# Substitutions in a minibinder against a Leviviricetes coat protein

The starting design was a helical minibinder of 91 residues, modelled against the strands and nearby loops of a Leviviricetes coat protein.

Target sequence: MLTDPQSITINGSAISLPRVSVGDLTATYQSADGSTAIRISHTASGRERSLVRLDQNKIGADPFLSTVSKTYLESIYLVIDRPLNGAGFTDTETSQAIAGFLAYCSVAGFADKVIGFQS

Starting binder sequence: SKQLEAVYELLKKLLKNYPEELEAIEKVYQAYKENSPSFSELLQQAQVAFWEDLPGDDPEEYMNNPLKQRIMQEAFHFFNLVRLEWKKMNQ

A model of the two together, with the target as the first chain:
């Protein structure tokens, strides 16, 4: 079971995420103001699937009615989809691939290119 | 406030087929109106319920469901507004 609270650092700011929900193969961690959440869940039906989801929301102006506020949501997912029972790839091979993939995504400038629709 | 009431009434319409989520919204709104000490817990529970049930664990399904996306947008706007109103009342 992951530690409580979790923490995520975004743009140099650490955000504390207390555990706010626990279920079978799932947990949700949410910041005190509700602006940031991480959900971790697993299923094992036909395949082993794990999800780590970052959710953020903020209040801002309506772009067409500047005196009206709106809330905007953004989610970032990591999905790990594997054969059942460790078939094909060992746990070590998968954890190495996860580390490599995240390091690849973290190279300076990469996120900006993806947000800018570069492939 | 007028914005809070407007988004609450819109949510009740959008959640016609989501009775558990509707109940969660109504509990938060009632706790706000009563200045209940349970407000923060009910707000947190409602936020979690929406994250767990609407986007869920299938990003492909959610990305192709504009009603769920609209519900999430309006629900979290309600949560932000009601939290700000609660904070004003209790500071």
């Amino acid at each position: 079971m992951l530690t409580d609270p979790q923490s995520i650092t975004i743009n140099g700011s650490a955000i504390s995420l207390p555990r706010v929900s626990v279920g079978d193969l799932t947990a949700t961690y949410q910041s005190a103001d509700g602006s940031t959440a991480i959900r971790i869940s697993h299923t094992a039906s036909g395949r082993e699937r794990s999800l780590v989801r970052l959710d953020q929301n903020k209040i801002g102006a309506d772009p067409f009615l500047s005196t009206v506020s709106k809330t905007y949501l953004e989610s970032i997912y990591l999905v790990i989809d594997r054969p059942l029972n460790g078939a094909g790839f060992t746990d070590t091979e998968t954890s190495q691939a996860i580390a490599g993939f995240l390091a690849y995504c973290s190279v300076a400038g990469f996120a900006d290119k993806v947000i800018g629709f570069q492939s | 406030s007028k914005q809070l009431e407007a988004v609450y009434e819109l949510l009740k319409k959008l959640l016609k087929n989501y009775p558990e989520e509707l109940e969660a919204i109504e509990k938060v709104y009632q706790a706000y109106k009563e200045n209940s000490p349970s407000f923060s817990e009910l707000l947190q529970q409602a936020q979690v319920a929406f994250w767990e049930d609407l986007p869920g664990d299938d990003p492909e399904e959610y990305m192709n469901n504009p009603l769920k996306q609209r519900i999430m947008q309006e629900a979290f706007h309600f949560f932000n507004l009601v939290r700000l109103e609660w904070k004003k009342m209790n500071q």

The binder's third helix lay across target Val20, Gln30, Arg39, Arg53 and Asp55. Its fifth helix met target Leu73 and the region around Asn57 and Thr71, while Gln3 in its first helix reached target Ser69.

All structures and binding outcomes were computed predictions, with nothing measured at the bench. Each mutant was compared with its parent, the best design up to that point.

## 1. Asparagine 65 to serine

Changing binder asparagine 65 to serine left predicted binding essentially unchanged. Neither residue made a lasting contact with the target from this loop, and a new contact between binder Phe76 and target Asn57 brought no evident benefit. The starting design remained the parent.

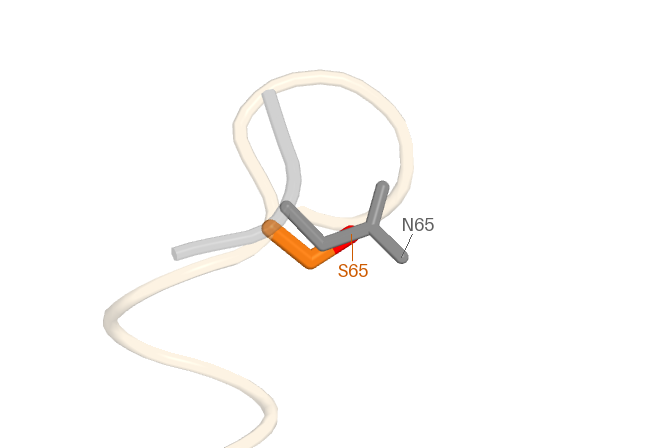
Asparagine 65 to serine, with no target residue near enough to draw; close-ups show the old side chain in gray, the new in orange and target residues in blue. These views use one predicted model apiece and draw its polar contacts as dashes; the discussion ignores those that don't recur across predictions.

## 2. Tryptophan 51 to arginine

Substituting tryptophan 51 to arginine in the third helix raised predicted affinity sharply. Tryptophan had rested against target Asp55 and Leu73. Arginine formed a salt bridge with Asp55, hydrogen-bonded to target Gln30 and the Gly34 backbone, and packed against Ala37, while the binder's backbone hydrogen bond to target Arg53 persisted.

This largely polar patch probably suited arginine because its flat guanidinium group can pair with an acid while donating hydrogen bonds in other directions. The mutant became the parent.

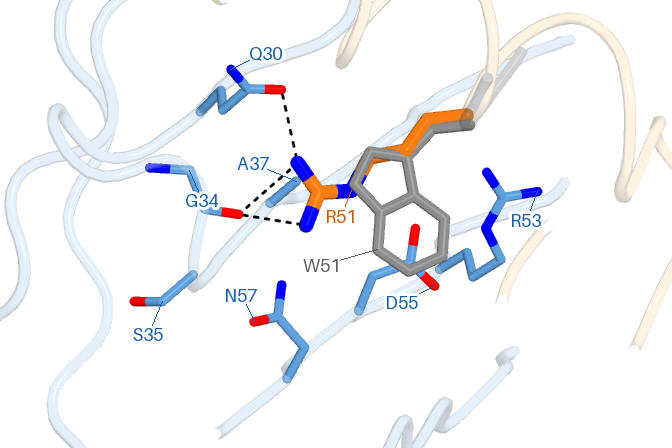
Tryptophan 51 to arginine, with target Gln30, Gly34, Ala37, Arg53 and Asp55.

## 3. Proline 55 to lysine

With proline 55 changed to lysine, at the end of the third helix, computed binding went up substantially. Proline had only packed against target Arg53. Lysine kept that contact and added a salt bridge to target Asp55 and a hydrogen bond to Ser75. Binder Asp57 also gained a salt bridge to Arg53 and contact with target Leu51.

The new pairings apparently outweighed any repulsion between lysine and Arg53, and removing proline may also have eased the local backbone. This mutant, carrying Arg51 and Lys55, became the parent.

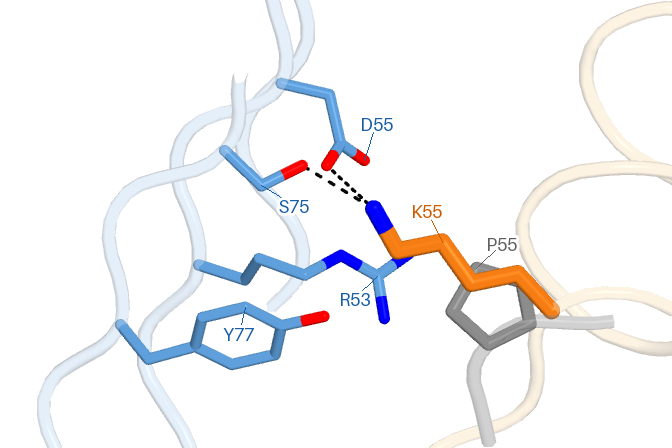
Proline 55 to lysine, with target Arg53, Asp55, Ser75 and Tyr77.

## 4. Asparagine 80 to alanine

The asparagine 80 to alanine mutant underperformed badly in silico. From the fifth helix, the asparagine amide had hydrogen-bonded to target Asn57 and Thr71, whereas alanine merely packed against target Ile59. Binder His77 also lost its hold on Ile59 and the Thr71 backbone. The amide probably helped position this part of the helix, and it was retained.

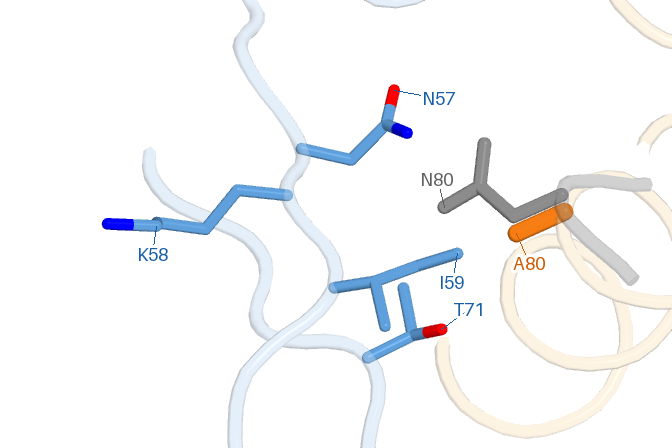
Asparagine 80 to alanine, with target Asn57, Lys58, Ile59 and Thr71.

## 5. Glutamine 3 to asparagine

Shortening binder glutamine 3 to asparagine had no appreciable effect on predicted affinity. Glutamine had hydrogen-bonded to the side chain and backbone of target Ser69, which asparagine only grazed. These bonds therefore appeared dispensable, but the substitution offered no gain and was not adopted.

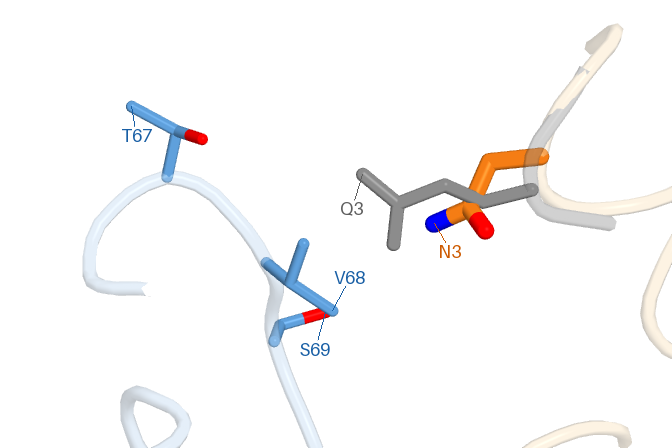
Glutamine 3 to asparagine, with target Thr67, Val68 and Ser69.

## 6. Methionine 72 to arginine

The modelled interface deteriorated markedly on changing methionine 72 to arginine in the fifth helix. Methionine had only brushed target Leu73. Arginine packed against it and formed a salt bridge with target Asp55, but came close to the positively charged target Arg53.

Binder Lys55 meanwhile lost its bonds to target Asp55 and Ser75 and engaged target Tyr77 instead. Another cation probably overcrowded a site already served by binder Arg51 and Lys55. Methionine was kept.

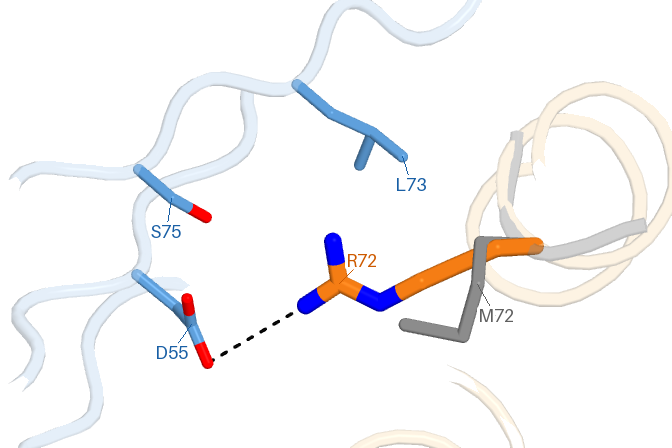
Methionine 72 to arginine, with target Asp55, Leu73 and Ser75.

## 7. Glutamate 52 to serine

The glutamate 52 to serine mutant, in the third helix, performed about as well as the parent in silico. Serine still packed against target Arg39 but lost the salt bridge to it, along with hydrogen bonds to target Ser21 and Thr28. Binder Asp57, which also paired with Arg39, may have made the glutamate redundant. The parent stood.

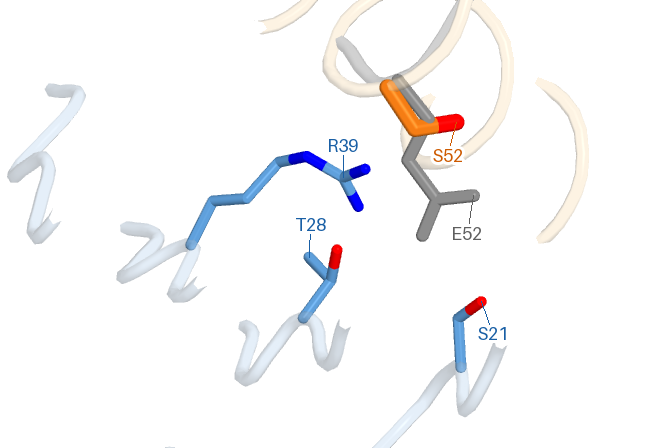
Glutamate 52 to serine, with target Ser21, Thr28 and Arg39.

## 8. Arginine 51 to histidine

Predicted binding was weaker after binder arginine 51 was changed to histidine. The ring still packed against target Ala37 and Asp55, and the backbone bond to Arg53 survived. However, the salt bridge and the hydrogen bonds to target Gln30 and Gly34 disappeared. Histidine, shorter and mostly neutral, seemed to occupy the site without satisfying its polar groups, and was not carried forward.

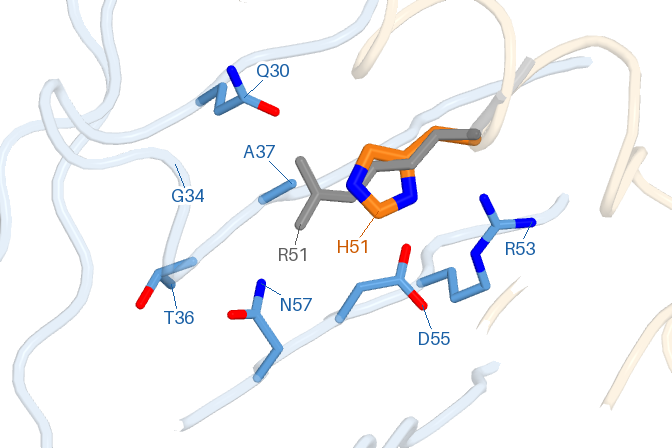
Arginine 51 to histidine, with target Gln30, Gly34, Ala37, Arg53 and Asp55.

## 9. Glutamate 52 to aspartate

Computed binding held level when binder glutamate 52 was changed to aspartate. The shorter acid preserved the hydrogen bonds to target Ser21 and Thr28, as well as the packing and salt bridge with Arg39. The site evidently accommodated either length, and the parent kept glutamate.

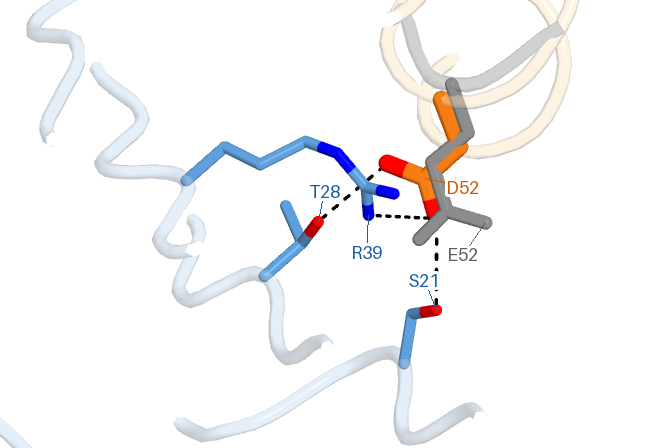
Glutamate 52 to aspartate, with target Ser21, Thr28 and Arg39.

## 10. Phenylalanine 76 to leucine

Predicted affinity fell steeply with phenylalanine 76 to leucine in the fifth helix. Phenylalanine had packed against target Leu73; leucine did so too and also touched target Asn57. The contacts did not explain the loss, though the broad aromatic ring may have filled the space better or supported the binder's fold. Phenylalanine was retained.

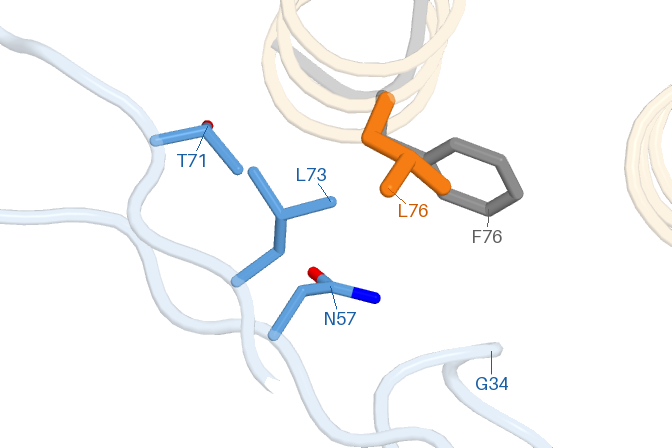
Phenylalanine 76 to leucine, with target Gly34, Asn57, Thr71 and Leu73.

## 11. Histidine 77 to glutamine

Changing binder histidine 77 to glutamine made predicted binding much weaker. Histidine had packed among target Ile59, Ser69, Lys70 and Thr71, hydrogen-bonding to the Thr71 side chain and the backbones of Ser69 and Thr71. Glutamine held no stable contact, and binder Gln3 lost a bond to Ser69.

A flexible amide apparently could not reproduce the combined shape and polarity of the imidazole ring. The substitution was discarded.

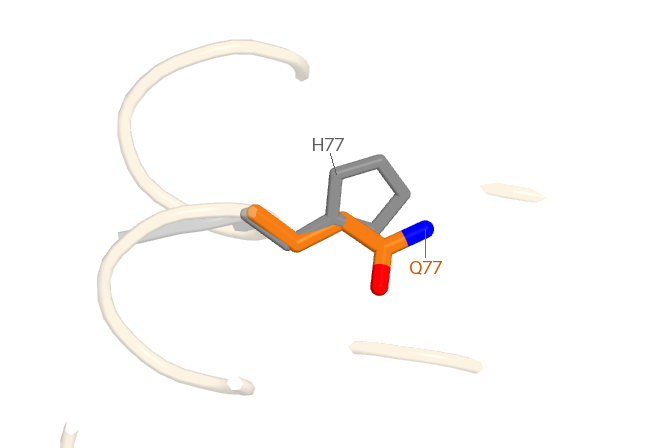
Histidine 77 to glutamine, with the old binder superposed on the new pose and no target residue near enough to draw.

## 12. Glutamine 44 to methionine

The modelled interface was no better or worse for changing glutamine 44 to methionine in the third helix. Both side chains lay against target Val20, suggesting that glutamine's aliphatic stem already supplied adequate packing. The parent was unchanged.

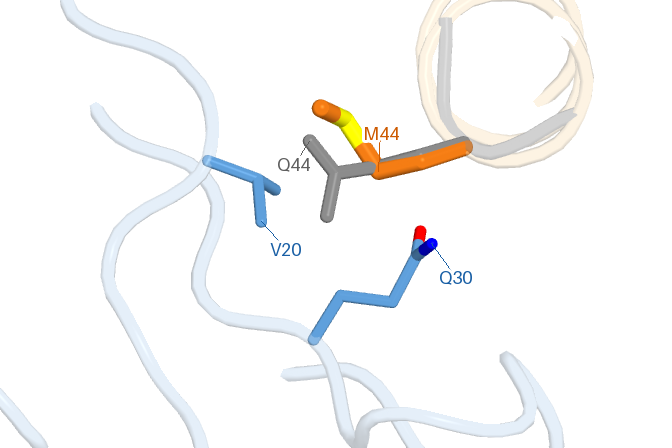
Glutamine 44 to methionine, with target Val20 and Gln30.

## 13. Arginine 51 to tyrosine

Computed binding went down drastically with binder arginine 51 changed to tyrosine. The mutant could not be placed reliably on the target, so its contacts were uncertain. A bulky, neutral ring presumably could not replace arginine's pairing with target Asp55 and its bonds to Gln30 and Gly34. Arginine stayed.

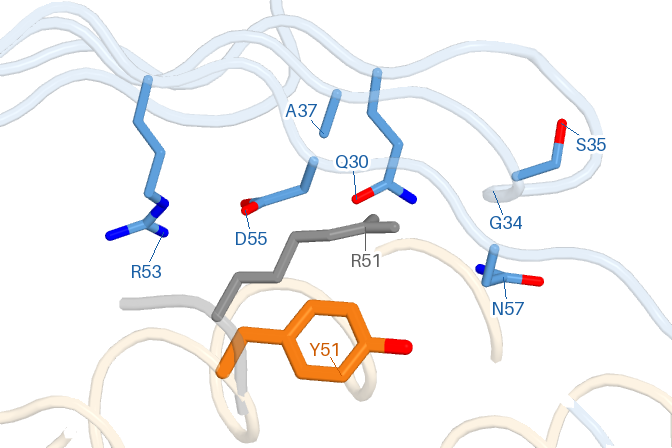
Arginine 51 to tyrosine, overlaid on the parent's pose, with target Gln30, Gly34, Ala37, Arg53 and Asp55.

## 14. Arginine 51 to serine

The binder's arginine 51 to serine mutant underperformed by a wide margin in silico. Serine hydrogen-bonded to target Arg53 through both side chain and backbone, but the contacts with Gln30, Gly34, Ala37 and Asp55 were lost. It was probably too short to span the site, and was not adopted.

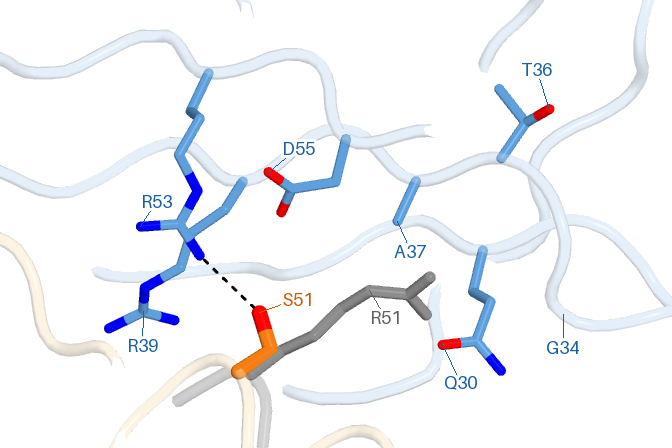
Arginine 51 to serine, with target Gln30, Gly34, Ala37, Arg53 and Asp55.

## 15. Glutamate 52 to lysine

Reversing the charge from binder glutamate 52 to lysine caused a large fall in predicted affinity. No dependable binding arrangement emerged. Glutamate had paired with target Arg39, and because neutral serine was tolerated, repulsion from that arginine was a likelier cause than loss of the salt bridge. The parent was retained.

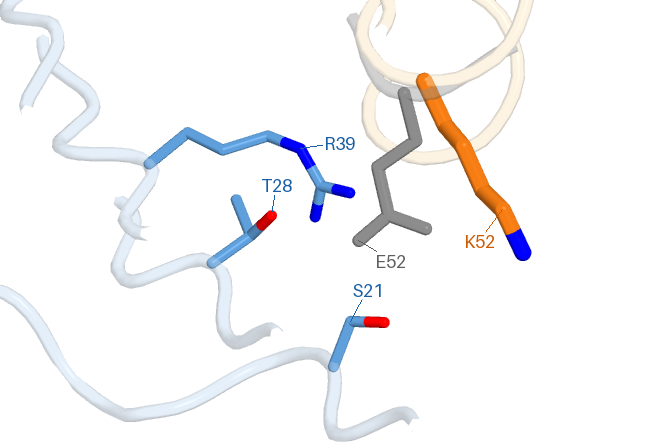
Glutamate 52 to lysine, overlaid on the parent's pose, with target Ser21, Thr28 and Arg39.

## 16. Asparagine 80 to leucine

Predicted binding was far weaker with binder asparagine 80 changed to leucine. The hydrogen bonds to target Asn57 and Thr71 gave way to glancing contacts with those residues, Lys58 and Ile59. Binder Gln3 and His77 also lost bonds to target Ser69. Together with the alanine mutant, this suggested a need for polar bonding that nonpolar bulk could not meet. Asparagine was kept.

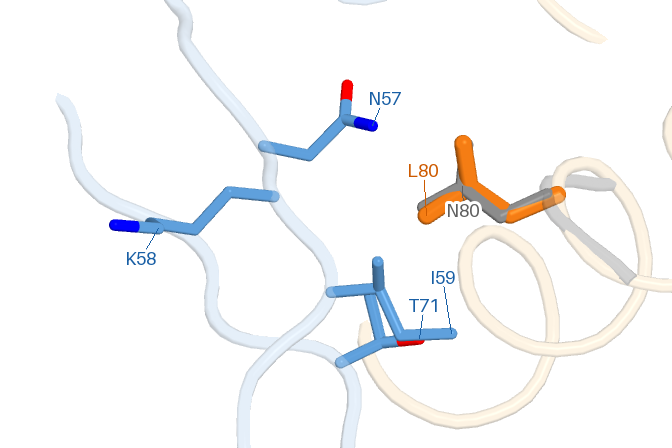
Asparagine 80 to leucine, with target Asn57, Lys58, Ile59 and Thr71.

## 17. Arginine 83 to lysine

The modelled interface deteriorated when arginine 83, in the fifth helix, was changed to lysine. Arginine had packed against Asp33 in a target loop, whereas lysine only skimmed Ala32 and Asp33. Since the charge was conserved, the broader guanidinium group probably accounted for the difference. Arginine remained in place.

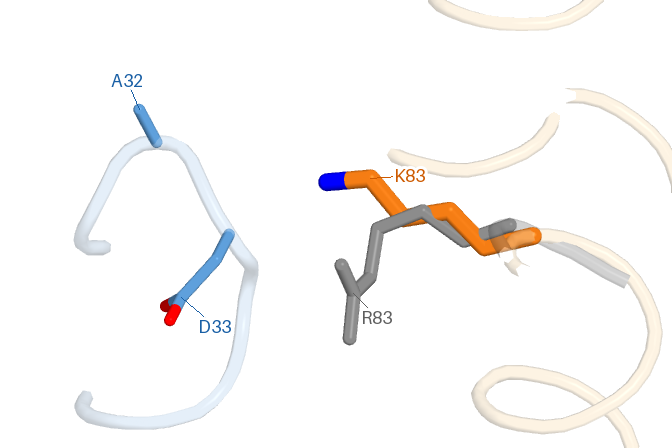
Arginine 83 to lysine, with target Ala32 and Asp33.

## 18. Arginine 51 to lysine

Changing binder arginine 51 to lysine sent computed binding down sharply and left the binder's placement uncertain. Positive charge alone thus appeared insufficient. Lysine's compact amine probably could not engage target Asp55, Gln30 and Gly34 together as the guanidinium had, and the substitution was not kept.

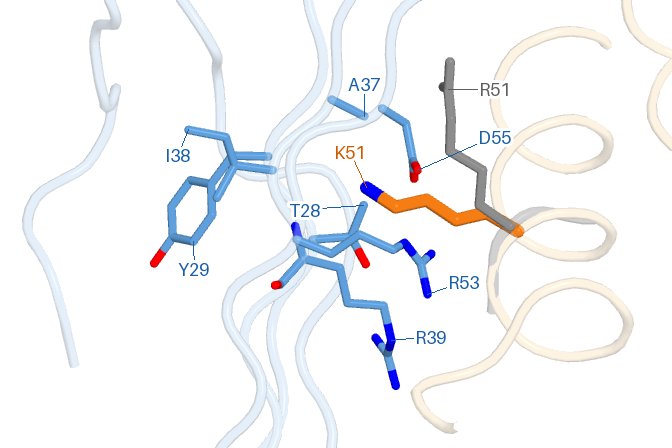
Arginine 51 to lysine, overlaid on the parent's pose, with target Ala37, Arg39, Arg53 and Asp55.

## Final design and target preferences

The best design was mutant 3, which combined tryptophan 51 to arginine with proline 55 to lysine. It far outperformed the starting design in silico, and its interface was predicted with confidence.

Final binder sequence: SKQLEAVYELLKKLLKNYPEELEAIEKVYQAYKENSPSFSELLQQAQVAFREDLKGDDPEEYMNNPLKQRIMQEAFHFFNLVRLEWKKMNQ

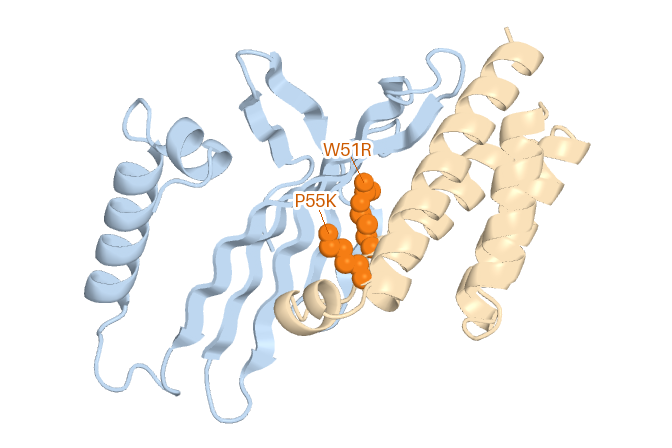
The final complex, with the target in pale blue, the binder in pale orange and the side chains that differ from the start as orange spheres.

The predictions favored an interface carried by the binder's third and fifth helices. In the third, position 51 called for arginine to link target Asp55, Gln30 and Gly34, and lysine at 55 complemented it by reaching Asp55 and Ser75. In the fifth, they favored phenylalanine at 76 against target Leu73, histidine at 77 beside Ser69 and Thr71, asparagine at 80 bridging Asn57 and Thr71, and arginine at 83 against Asp33.

Binder positions 3, 44 and 65 tolerated the substitutions tried, and position 52 accepted either acid or serine. The predictions argued against positive charge at 52 facing target Arg39, an extra cation at 72 near Arg53, and nonpolar residues at 80. Even conservative substitutions at 51, 76 and 83 weakened predicted binding, suggesting that this target selected for side-chain shape as well as charge and hydrophobicity.